# Side-chain changes in a minibinder against a Magnetospirillum protein

The target was an integrase DNA-binding domain-containing protein from an unclassified Magnetospirillum.

Target sequence: MAKKSAHGEAFLTYFHAKRGVLMSCHEDGVTLYRTPFSNGWKLFARKKADWTIEDWKAAKRRSAEQQPWWAREIRTLPSRATLQRWLEDSMCEATCGADVEHDGYGPGGSPSWLLALHLI

Starting binder: QKKKEILDEIMRIILEIYFEFSEIYNEAMMKISADDDDDKDEDEREKEKILEEYMKSKRQKLFKLLKKYRKLKQ

Modelled complex:
């Protein structure tokens, strides 16, 4: 709550597939990230001083658009408790919600959450 | 019964290590990586590669241990 006040509202939230984290980009030029294991949002980066805010925001929107199709709809992450249950079992969910093996893919090609989060 | 309880405790400990390791890895990767891929120089790419390979190896070992103890519980 206090962190949202400090950085204003997010204009963009997206899952960064290569890094396996959820990103939040804010009007004040701050990018935050979170994982299922973080205590809330953490600082990732600040806009460089020689960029305009408009060019910076456009660059962030392009980064979100470049993510794989299965990542574009991700806005929430599985909880730590859910990941614990999946690791104790032989199956988990893909990002689309289908039941899959730990290193499996759903019917449309969405990876397991364990693959998406780089836990395996 | 006591054997099963010991195996449950071992698995819980392995999972705690696995998650802690994953959190440490993510924090390290986020600190050494450029904001986007176009800004990365070769030094940053090399540091990322070394850390990624090291952490991947450790995760694989923890994952194999988890699978081993899961099968022992069955």
């Amino acid at each position: 709550m206090a962190k949202k006040s400090a950085h204003g509202e997010a204009f963009l939230t997206y899952f960064h597939a290569k890094r396996g984290v959820l990103m939040s980009c804010h009007e004040d030029g701050v990018t935050l990230y979170r994982t299922p294991f973080s205590n809330g949002w953490k600082l990732f980066a600040r806009k460089k001083a020689d960029w305009t805010i408009e060019d910076w925001k456009a660059a962030k929107r392009r980064s979100a658009e470049q993510q794989p199709w299965w990542a574009r709809e991700i806005r929430t992450l599985p909880s730590r408790a859910t990941l614990q249950r999946w690791l104790e079992d032989s199956m988990c969910e893909a990002t689309c919600g289908a039941d899959v093996e730990h290193d499996g893919y759903g019917p449309g090609g969405s990876p397991s959450w364990l693959l998406a989060l780089h836990l395996i | 019964q006591k054997k099963k309880e010991i195996l449950d405790e071992i698995m819980r400990i392995i999972l705690e290590i696995y998650f802690e390791f994953s959190e440490i890895y993510n924090e390290a990767m986020m600190k050494i990586s450029a904001d986007d891929d176009d800004d990365k120089d070769e030094d940053e790419r090399e540091k990322e590669k070394i850390l990624e390979e090291y952490m991947k190896s450790k995760r694989q070992k923890l994952f194999k241990l988890l699978k081993k103890y899961r099968k022992l519980k069955q």

All structures and outcomes here were computed, and none was checked by experiment.

## Mutant 1

The binder changes were Glu27 to Ser, Lys40 to Arg, Phe63 to Glu and Leu66 to Phe. Glu27 had paired with target Lys42, and Lys40 lay near target Lys18 and Arg19. On the second helix, Phe63 and Leu66 shared target Leu87, with Phe63 also reaching His102 and Ile120.

The mutant ranked far worse than the start and could not be placed reliably. A carboxylate at position 63 probably suited the largely nonpolar patch poorly.

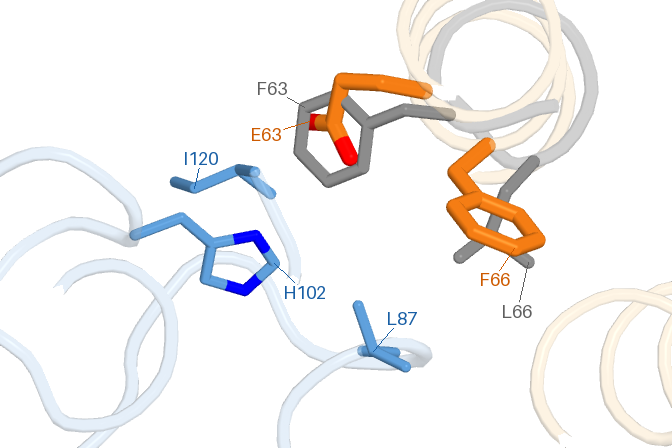
Phe63 to Glu and Leu66 to Phe (old side chains gray, new orange) beside target Leu87, His102 and Ile120 (blue). Here and below, any dashes link polar atoms that lie close in one sampled model; the text follows the consensus of the predictions, so the two can differ.

## Mutant 2

This mutant combined Tyr18 to Glu, Phe19 to Ile, Met30 to Tyr and Leu66 to Glu. On the first helix, Tyr18 had touched target Leu87 and Leu119, while Phe19 nestled among target Phe37, Arg80, Leu83, Gln84 and Leu87. Met30 met target Arg19, Val21, Met23, Tyr33 and Phe44, and Leu66 met target Leu87.

The calculation strongly disfavored it and gave no dependable arrangement. Reshaping two well-packed residues while adding charges beside leucines may have been too disruptive.

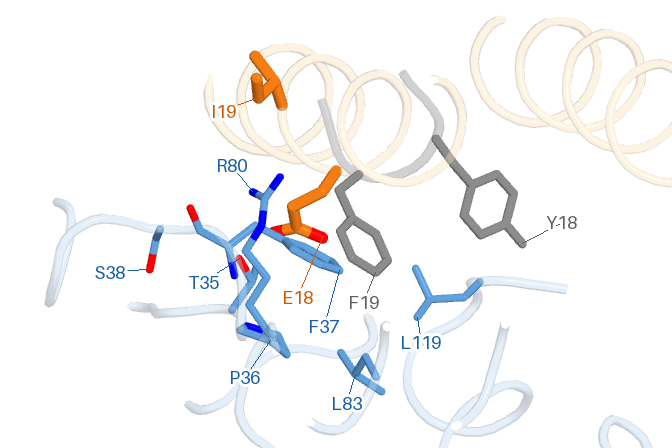
Tyr18 to Glu and Phe19 to Ile, overlaid on the earlier pose, near target Phe37, Leu83 and Leu119.

## Mutant 3

Met11 to Phe came with Phe63 to Tyr. Met11, on the first helix, had rested against target Glu88, and Phe63 against target Leu87, His102 and Ile120.

The pair ranked better and became the incumbent. Both residues kept their neighbors, and Tyr63 added a hydrogen bond to target His102. Gaining a polar contact while retaining the ring plausibly helped, although Phe11 could also have contributed.

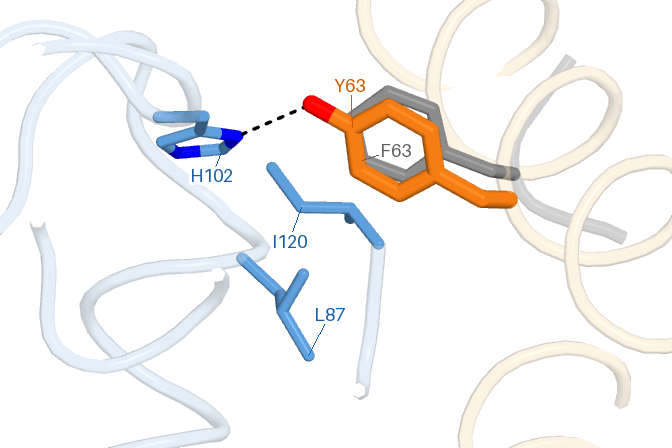
Phe63 to Tyr beside target Leu87, His102 and Ile120.

## Mutant 4

The changes were Tyr18 to Phe, Glu23 to Asp, Arg59 to Pro and Arg70 to Gln. Glu23 had contacted target Thr35, Phe37, Ser38 and Lys42. Tyr18, Arg59 and Arg70 had hydrogen-bonded to the target backbone at Leu119, His118 and Asp89, respectively.

It came out far behind in the prediction. Phe18 still packed and Gln70 still bonded to the target backbone, but Asp23 retained only target Phe37, and Pro59 had no lasting partner. The shorter acid and a proline within the second helix were likely liabilities.

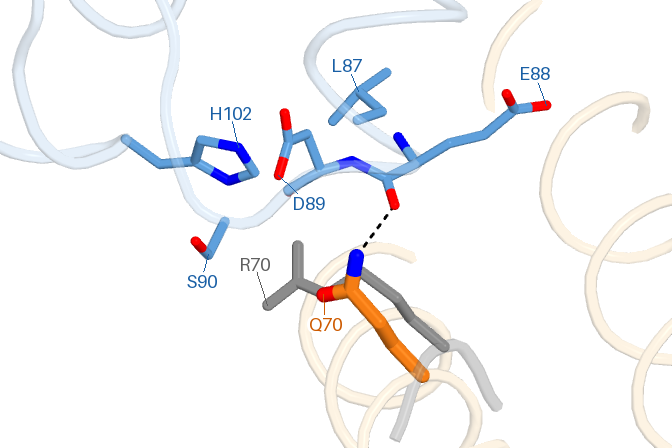
Arg70 to Gln near target Glu88, Asp89 and Ser90.

## Mutant 5

Next came Phe11 to Leu, Phe19 to Leu, Asp37 to Pro and Arg70 to Tyr. Phe11 had touched target Glu88, Phe19 the target's Phe37 pocket, and Arg70 target Glu88, Asp89 and Ser90. Asp37, in the binder loop, had no consistent contact.

This combination ranked far worse, with no trustworthy placement. Losing two aromatic rings and the arginine's hydrogen bond may have been responsible.

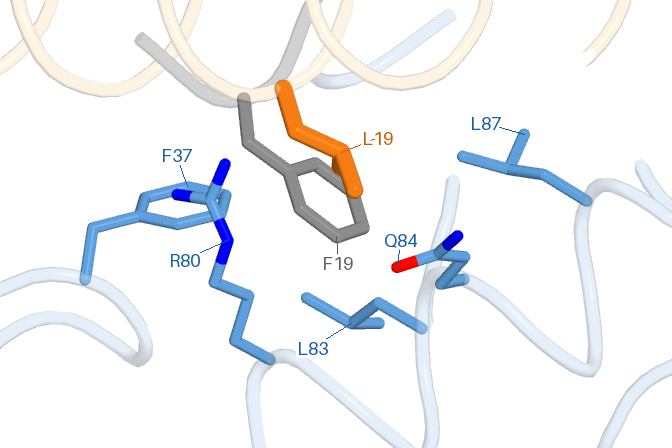
Phe19 to Leu among target Phe37, Leu83 and Leu87.

## Mutant 6

Phe19 to Leu and Arg70 to Tyr were joined by Asp36 to Ala and Tyr63 to Met. Phe19 and Tyr63 had both packed against target Leu87, and Arg70 had bonded to the backbone of target Asp89. Loop residue Asp36 had no regular partner.

The prediction put it far behind. Leu19 lost target Leu83 and Leu87, Met63 and Tyr70 only grazed the target, and Ala36 stayed free. Thinner packing around target Leu87 was a likely cause.

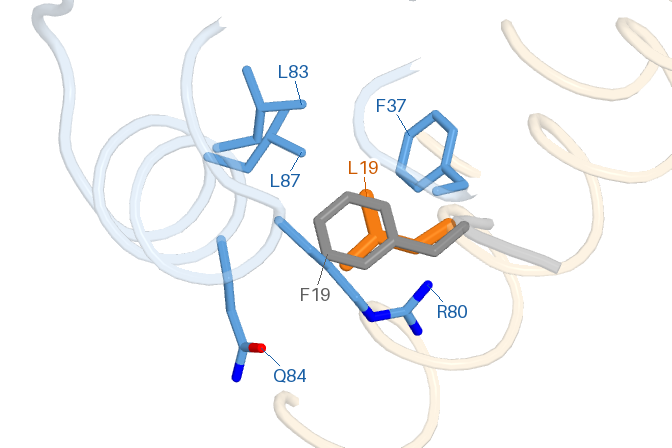
Phe19 to Leu with target Phe37, Arg80, Leu83, Gln84 and Leu87.

## Mutant 7

Met30 to Tyr was paired with Arg70 to Lys. Met30 had occupied the target pocket around Val21, Met23, Tyr33 and Phe44, while Arg70 lay along target Glu88 through Ser90.

The result ranked far worse. Lys70 preserved the backbone bond to target Asp89, but Tyr30 touched only target Phe44. A rigid ring probably could not settle where flexible methionine had, though a cost from the lysine was not excluded.

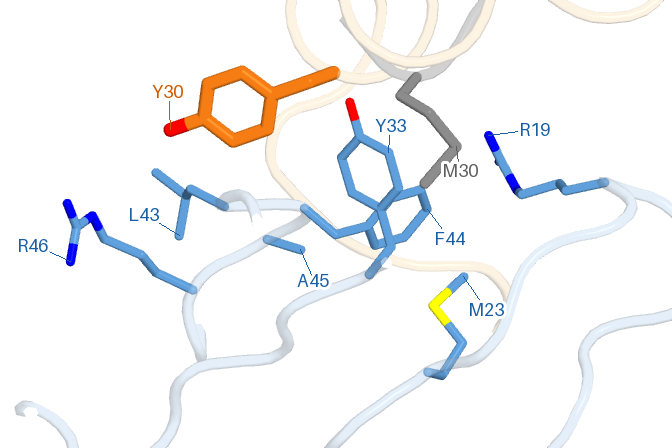
Met30 to Tyr near target Met23, Tyr33 and Phe44.

## Mutant 8

This mutant carried Phe19 to Trp, Glu27 to Trp, Asp37 to Ile and Tyr63 to Phe. Phe19 had filled the target's Phe37 pocket, Glu27 paired with target Lys42, Tyr63 bonded to target His102, and Asp37 was unengaged.

It was heavily disfavored by the calculation. Trp19 kept the same neighbors, and Ile37 brushed target Ala45 and Lys60. The salt bridge at position 27 and hydrogen bond at 63 disappeared. Those combined losses, or crowding by Trp19, could have explained the drop.

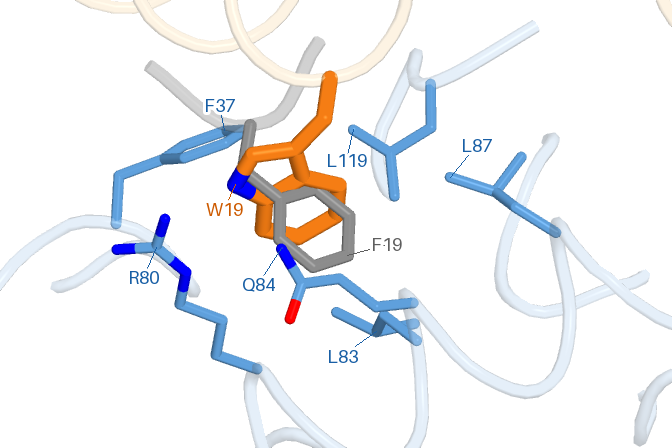
Phe19 to Trp among target Phe37, Leu83, Leu87 and Leu119.

## Mutant 9

The changes were Glu27 to Gln and Asp37 to Tyr. Glu27 had formed a salt bridge with target Lys42, whereas Asp37 lacked a stable partner.

The mutant ranked about level, and the incumbent stayed. Tyr37 packed against target Lys48, Gln27 skimmed target Tyr33 and Lys42, and binder Glu23 also lost its bridge to Lys42. Either those bridges mattered little or the new packing offset them.

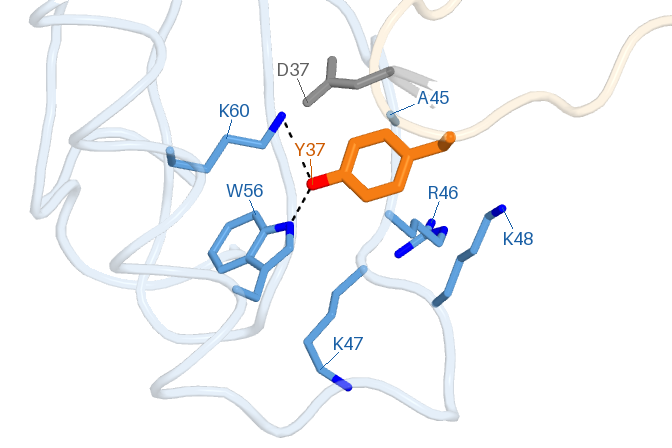
Asp37 to Tyr near target Lys48, Trp56 and Lys60, with the old binder overlaid on the new pose.

## Mutant 10

Tyr18 to Ala accompanied three loop changes: Ala34 to Gly, Asp35 to Glu and Asp36 to Asn. Tyr18 had packed against target Leu87 and Leu119, bonding to the latter's backbone. Ala34 had grazed target Arg19 and Phe44, Asp35 only Phe44, and Asp36 had no steady partner.

This mutant came out ahead in the prediction, and all four changes were carried forward. The backbones of Gly34 and Glu35 hydrogen-bonded to target Arg19 and Lys60, respectively, and Glu35 packed against target Phe44 and Ala45. Ala18 and Asn36 made only light contact, but binder Phe19 gained target Leu119, and binder Tyr25 engaged target Lys18 and His118. A better-seated loop and first helix seemingly outweighed the lost ring, though no single change could be credited.

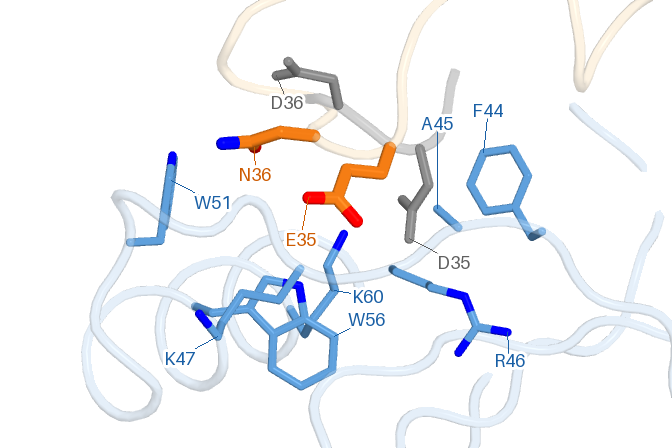
Asp35 to Glu and Asp36 to Asn near target Phe44, Ala45, Trp51 and Lys60.

## Mutant 11

The first helix received Phe11 to Tyr, Leu15 to His, Tyr25 to Phe and Met30 to Arg. Phe11 had touched target Glu88, and Leu15 target Gln84 and Leu87. Tyr25 had bonded to the backbone of target Lys18, and Met30 filled the target's Val21 pocket.

It ranked far below the incumbent, and its position was uncertain. Arg30 was a plausible culprit, bringing positive charge to a mostly nonpolar pocket bordered by target Arg19.

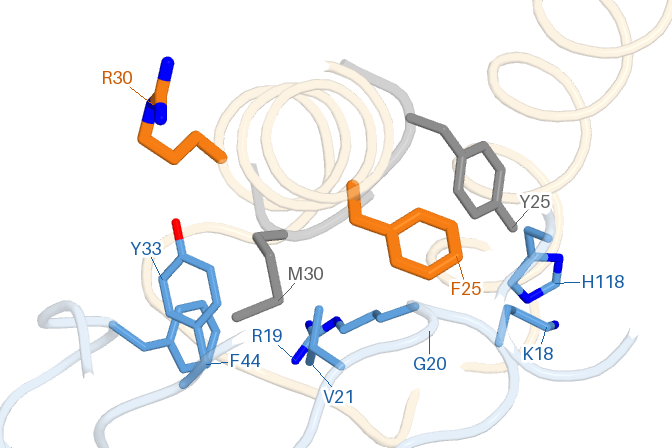
Met30 to Arg and Tyr25 to Phe, overlaid on the earlier pose, near target Lys18, Arg19, Val21 and His118.

## Mutant 12

Leu15 to Ile was combined with Leu62 to Phe. Leu15 had leaned on target Gln84 and Leu87, while Leu62, on the second helix, had no persistent target contact.

The prediction was roughly a tie, so neither change was kept. Ile15 held the same partners and Phe62 gained none, suggesting that these nonpolar swaps were tolerated.

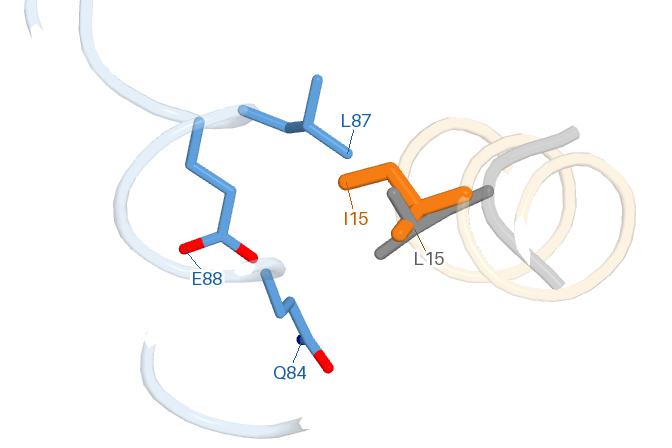
Leu15 to Ile beside target Gln84, Leu87 and Glu88.

## Mutant 13

The changes were Phe19 to Leu, Glu27 to Lys, Asp38 to Ala and Tyr63 to Val. Phe19 and Tyr63 had packed around target Leu87, and Glu27 paired with target Lys42. Loop residue Asp38 had contacted target Arg62 and Gln66.

The calculation disfavored it by a wide margin. Leu19 retained only target Phe37 and Leu87, Val63 only target Ile120, and Lys27 and Ala38 held no partners. Smaller side chains probably underfilled both aromatic sites, while the binder lost acids facing a basic surface.

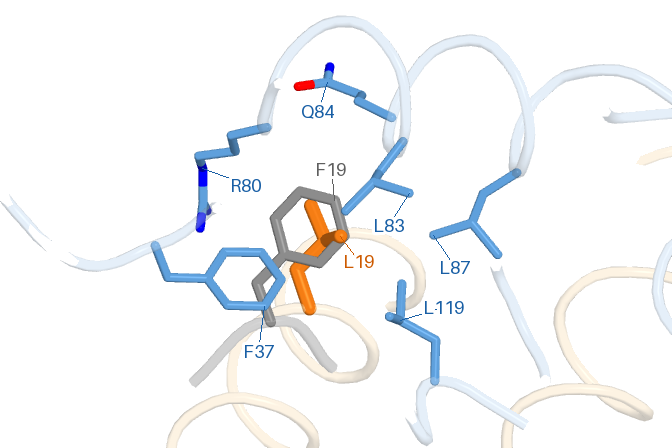
Phe19 to Leu among target Phe37, Leu83, Leu87 and Leu119.

## Mutant 14

This mutant combined Leu15 to Met, Tyr25 to Leu, Arg59 to Val and Tyr63 to Trp. Leu15 had touched target Gln84 and Leu87. Between them, the other three had covered the target's terminal His118, Leu119 and Ile120.

It fell far behind in the prediction, without a credible docking. Val59 could not reproduce arginine's reach or side-chain hydrogen bonding, and Trp63 may have been too bulky.

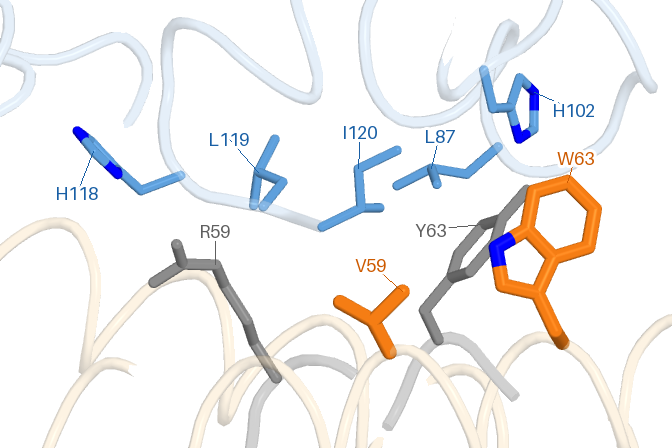
Tyr63 to Trp and Arg59 to Val, overlaid on the earlier pose, near target His102, His118 and Ile120.

## Mutant 15

Next were Phe11 to Asn, Ala18 to Gln, Glu23 to Arg and Tyr63 to Ala. Phe11 had met target Glu88, and Ala18 grazed target Leu119. Glu23 had hydrogen-bonded to target Thr35 and Ser38, and Tyr63 to target His102.

The mutant ranked far worse. Asn11 lost contact, Gln18 and Ala63 touched only lightly, and Arg23 approached target Arg80. Charge repulsion probably compounded the loss of aromatic packing.

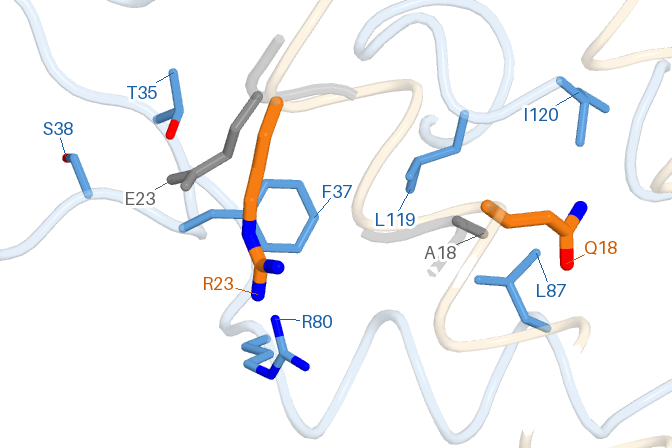
Glu23 to Arg and Ala18 to Gln near target Phe37, Arg80 and Leu119.

## Mutant 16

The changes were Glu23 to Asp, Tyr25 to Asn, Met29 to Val and Arg70 to His. Glu23, Tyr25 and Arg70 had bonded to the target backbone at Ser38, at Lys18, and at Leu87 and Asp89, respectively. Met29 had lain against target Lys18 and Arg19.

It was strongly disfavored by the calculation, which found no reliable pose. The shorter side chains may have fallen short of their partners, and asparagine and valine are also poorer helix formers.

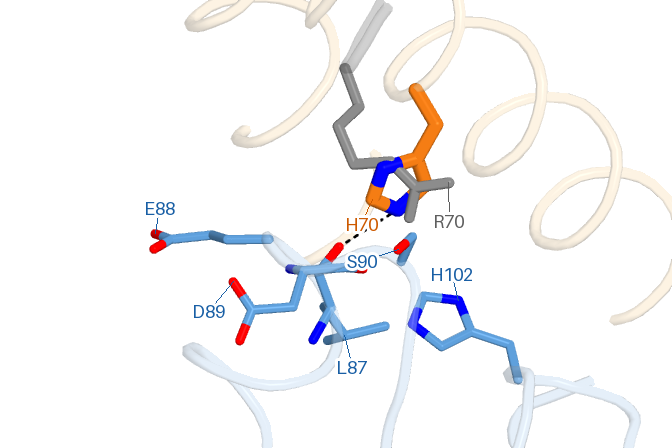
Arg70 to His near target Leu87, Glu88 and Asp89.

## Mutant 17

Leu15 to Trp came with Met29 to Asp, both on the first helix. Leu15 had packed against target Gln84 and Leu87, and Met29 against target Lys18 and Arg19.

The pair ranked far worse and left the placement unresolved. Despite its complementary charge, aspartate perhaps could not replace methionine's packing along those long basic side chains. Tryptophan may also have crowded position 15.

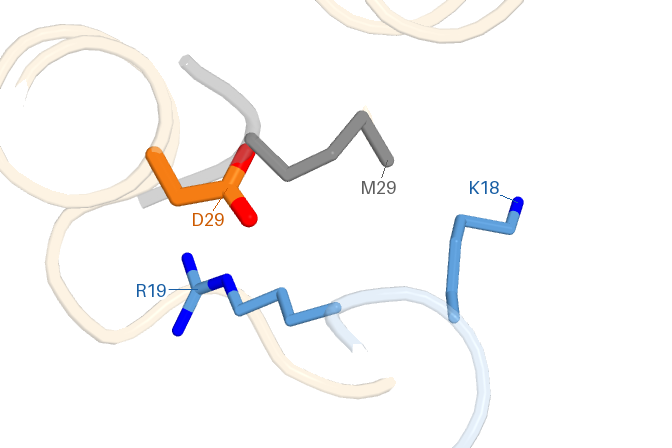
Met29 to Asp, overlaid on the earlier pose, beside target Lys18 and Arg19.

## Mutant 18

This mutant carried Ala18 to Leu, Glu23 to Leu, Glu35 to Arg and Arg70 to Ala. Ala18 had brushed target Leu119, and Glu35 packed against target Phe44 and Ala45. Glu23 had bonded to target Thr35 and Ser38, and Arg70 to target Leu87 and Asp89.

It came out behind in the prediction. Leu18 packed against target Leu119 and Leu23 against target Phe37 and Ser38, but Arg35 and Ala70 made only glancing contact. The nonpolar packing apparently did not repay the lost hydrogen bonds.

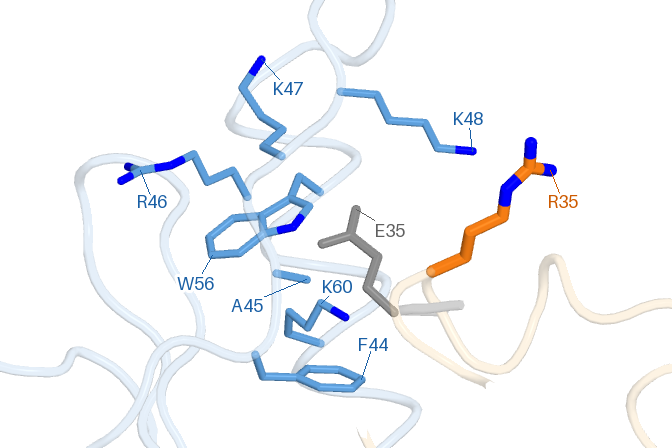
Glu35 to Arg near target Phe44, Ala45 and Lys60.

## The best design and what the predictions favor

Mutant 10 was the overall best and ranked far better than the start, with a confidently predicted interface. It carried Met11 to Phe, Tyr18 to Ala, Ala34 to Gly, Asp35 to Glu, Asp36 to Asn and Phe63 to Tyr.

Final binder: QKKKEILDEIFRIILEIAFEFSEIYNEAMMKISGENDDDKDEDEREKEKILEEYMKSKRQKLYKLLKKYRKLKQ

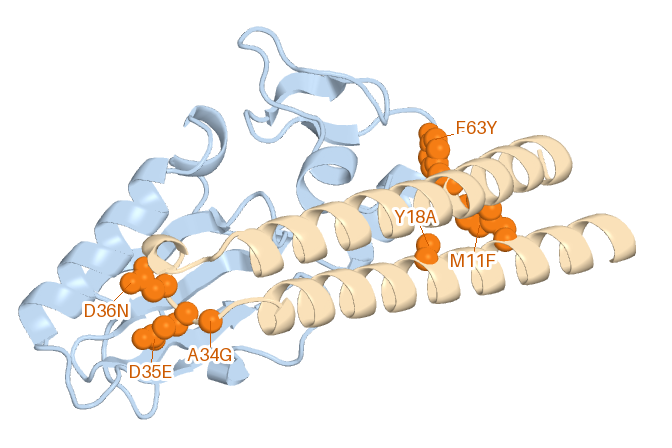
The final complex, with the target pale blue, the binder pale orange and side chains differing from the start as orange spheres.

Every mutant combined changes, so preferences at single positions remained inferences. The predictions favored three packing anchors on the binder: Phe19 in the target pocket of Phe37, Leu83 and Leu87, flexible Met30 among target Val21, Met23, Tyr33 and Phe44, and Tyr63 with its hydrogen bond to target His102. Binder Phe11, Met29 and Leu or Ile at 15 added nonpolar support, while position 18 could be small.

Around these, the predictions favored binder side chains able to reach the target backbone: Glu23, Tyr25, Arg59 and Arg70. They also favored an acidic loop containing Gly34 and Glu35 against the target's basic surface, whereas the Glu27 salt bridge appeared replaceable. They disfavored mutants that shrank the anchors, gave them bulkier rings or charges, shortened those hydrogen-bonding side chains, put proline in the second helix, or set positive charge at binder positions 23, 27 or 35.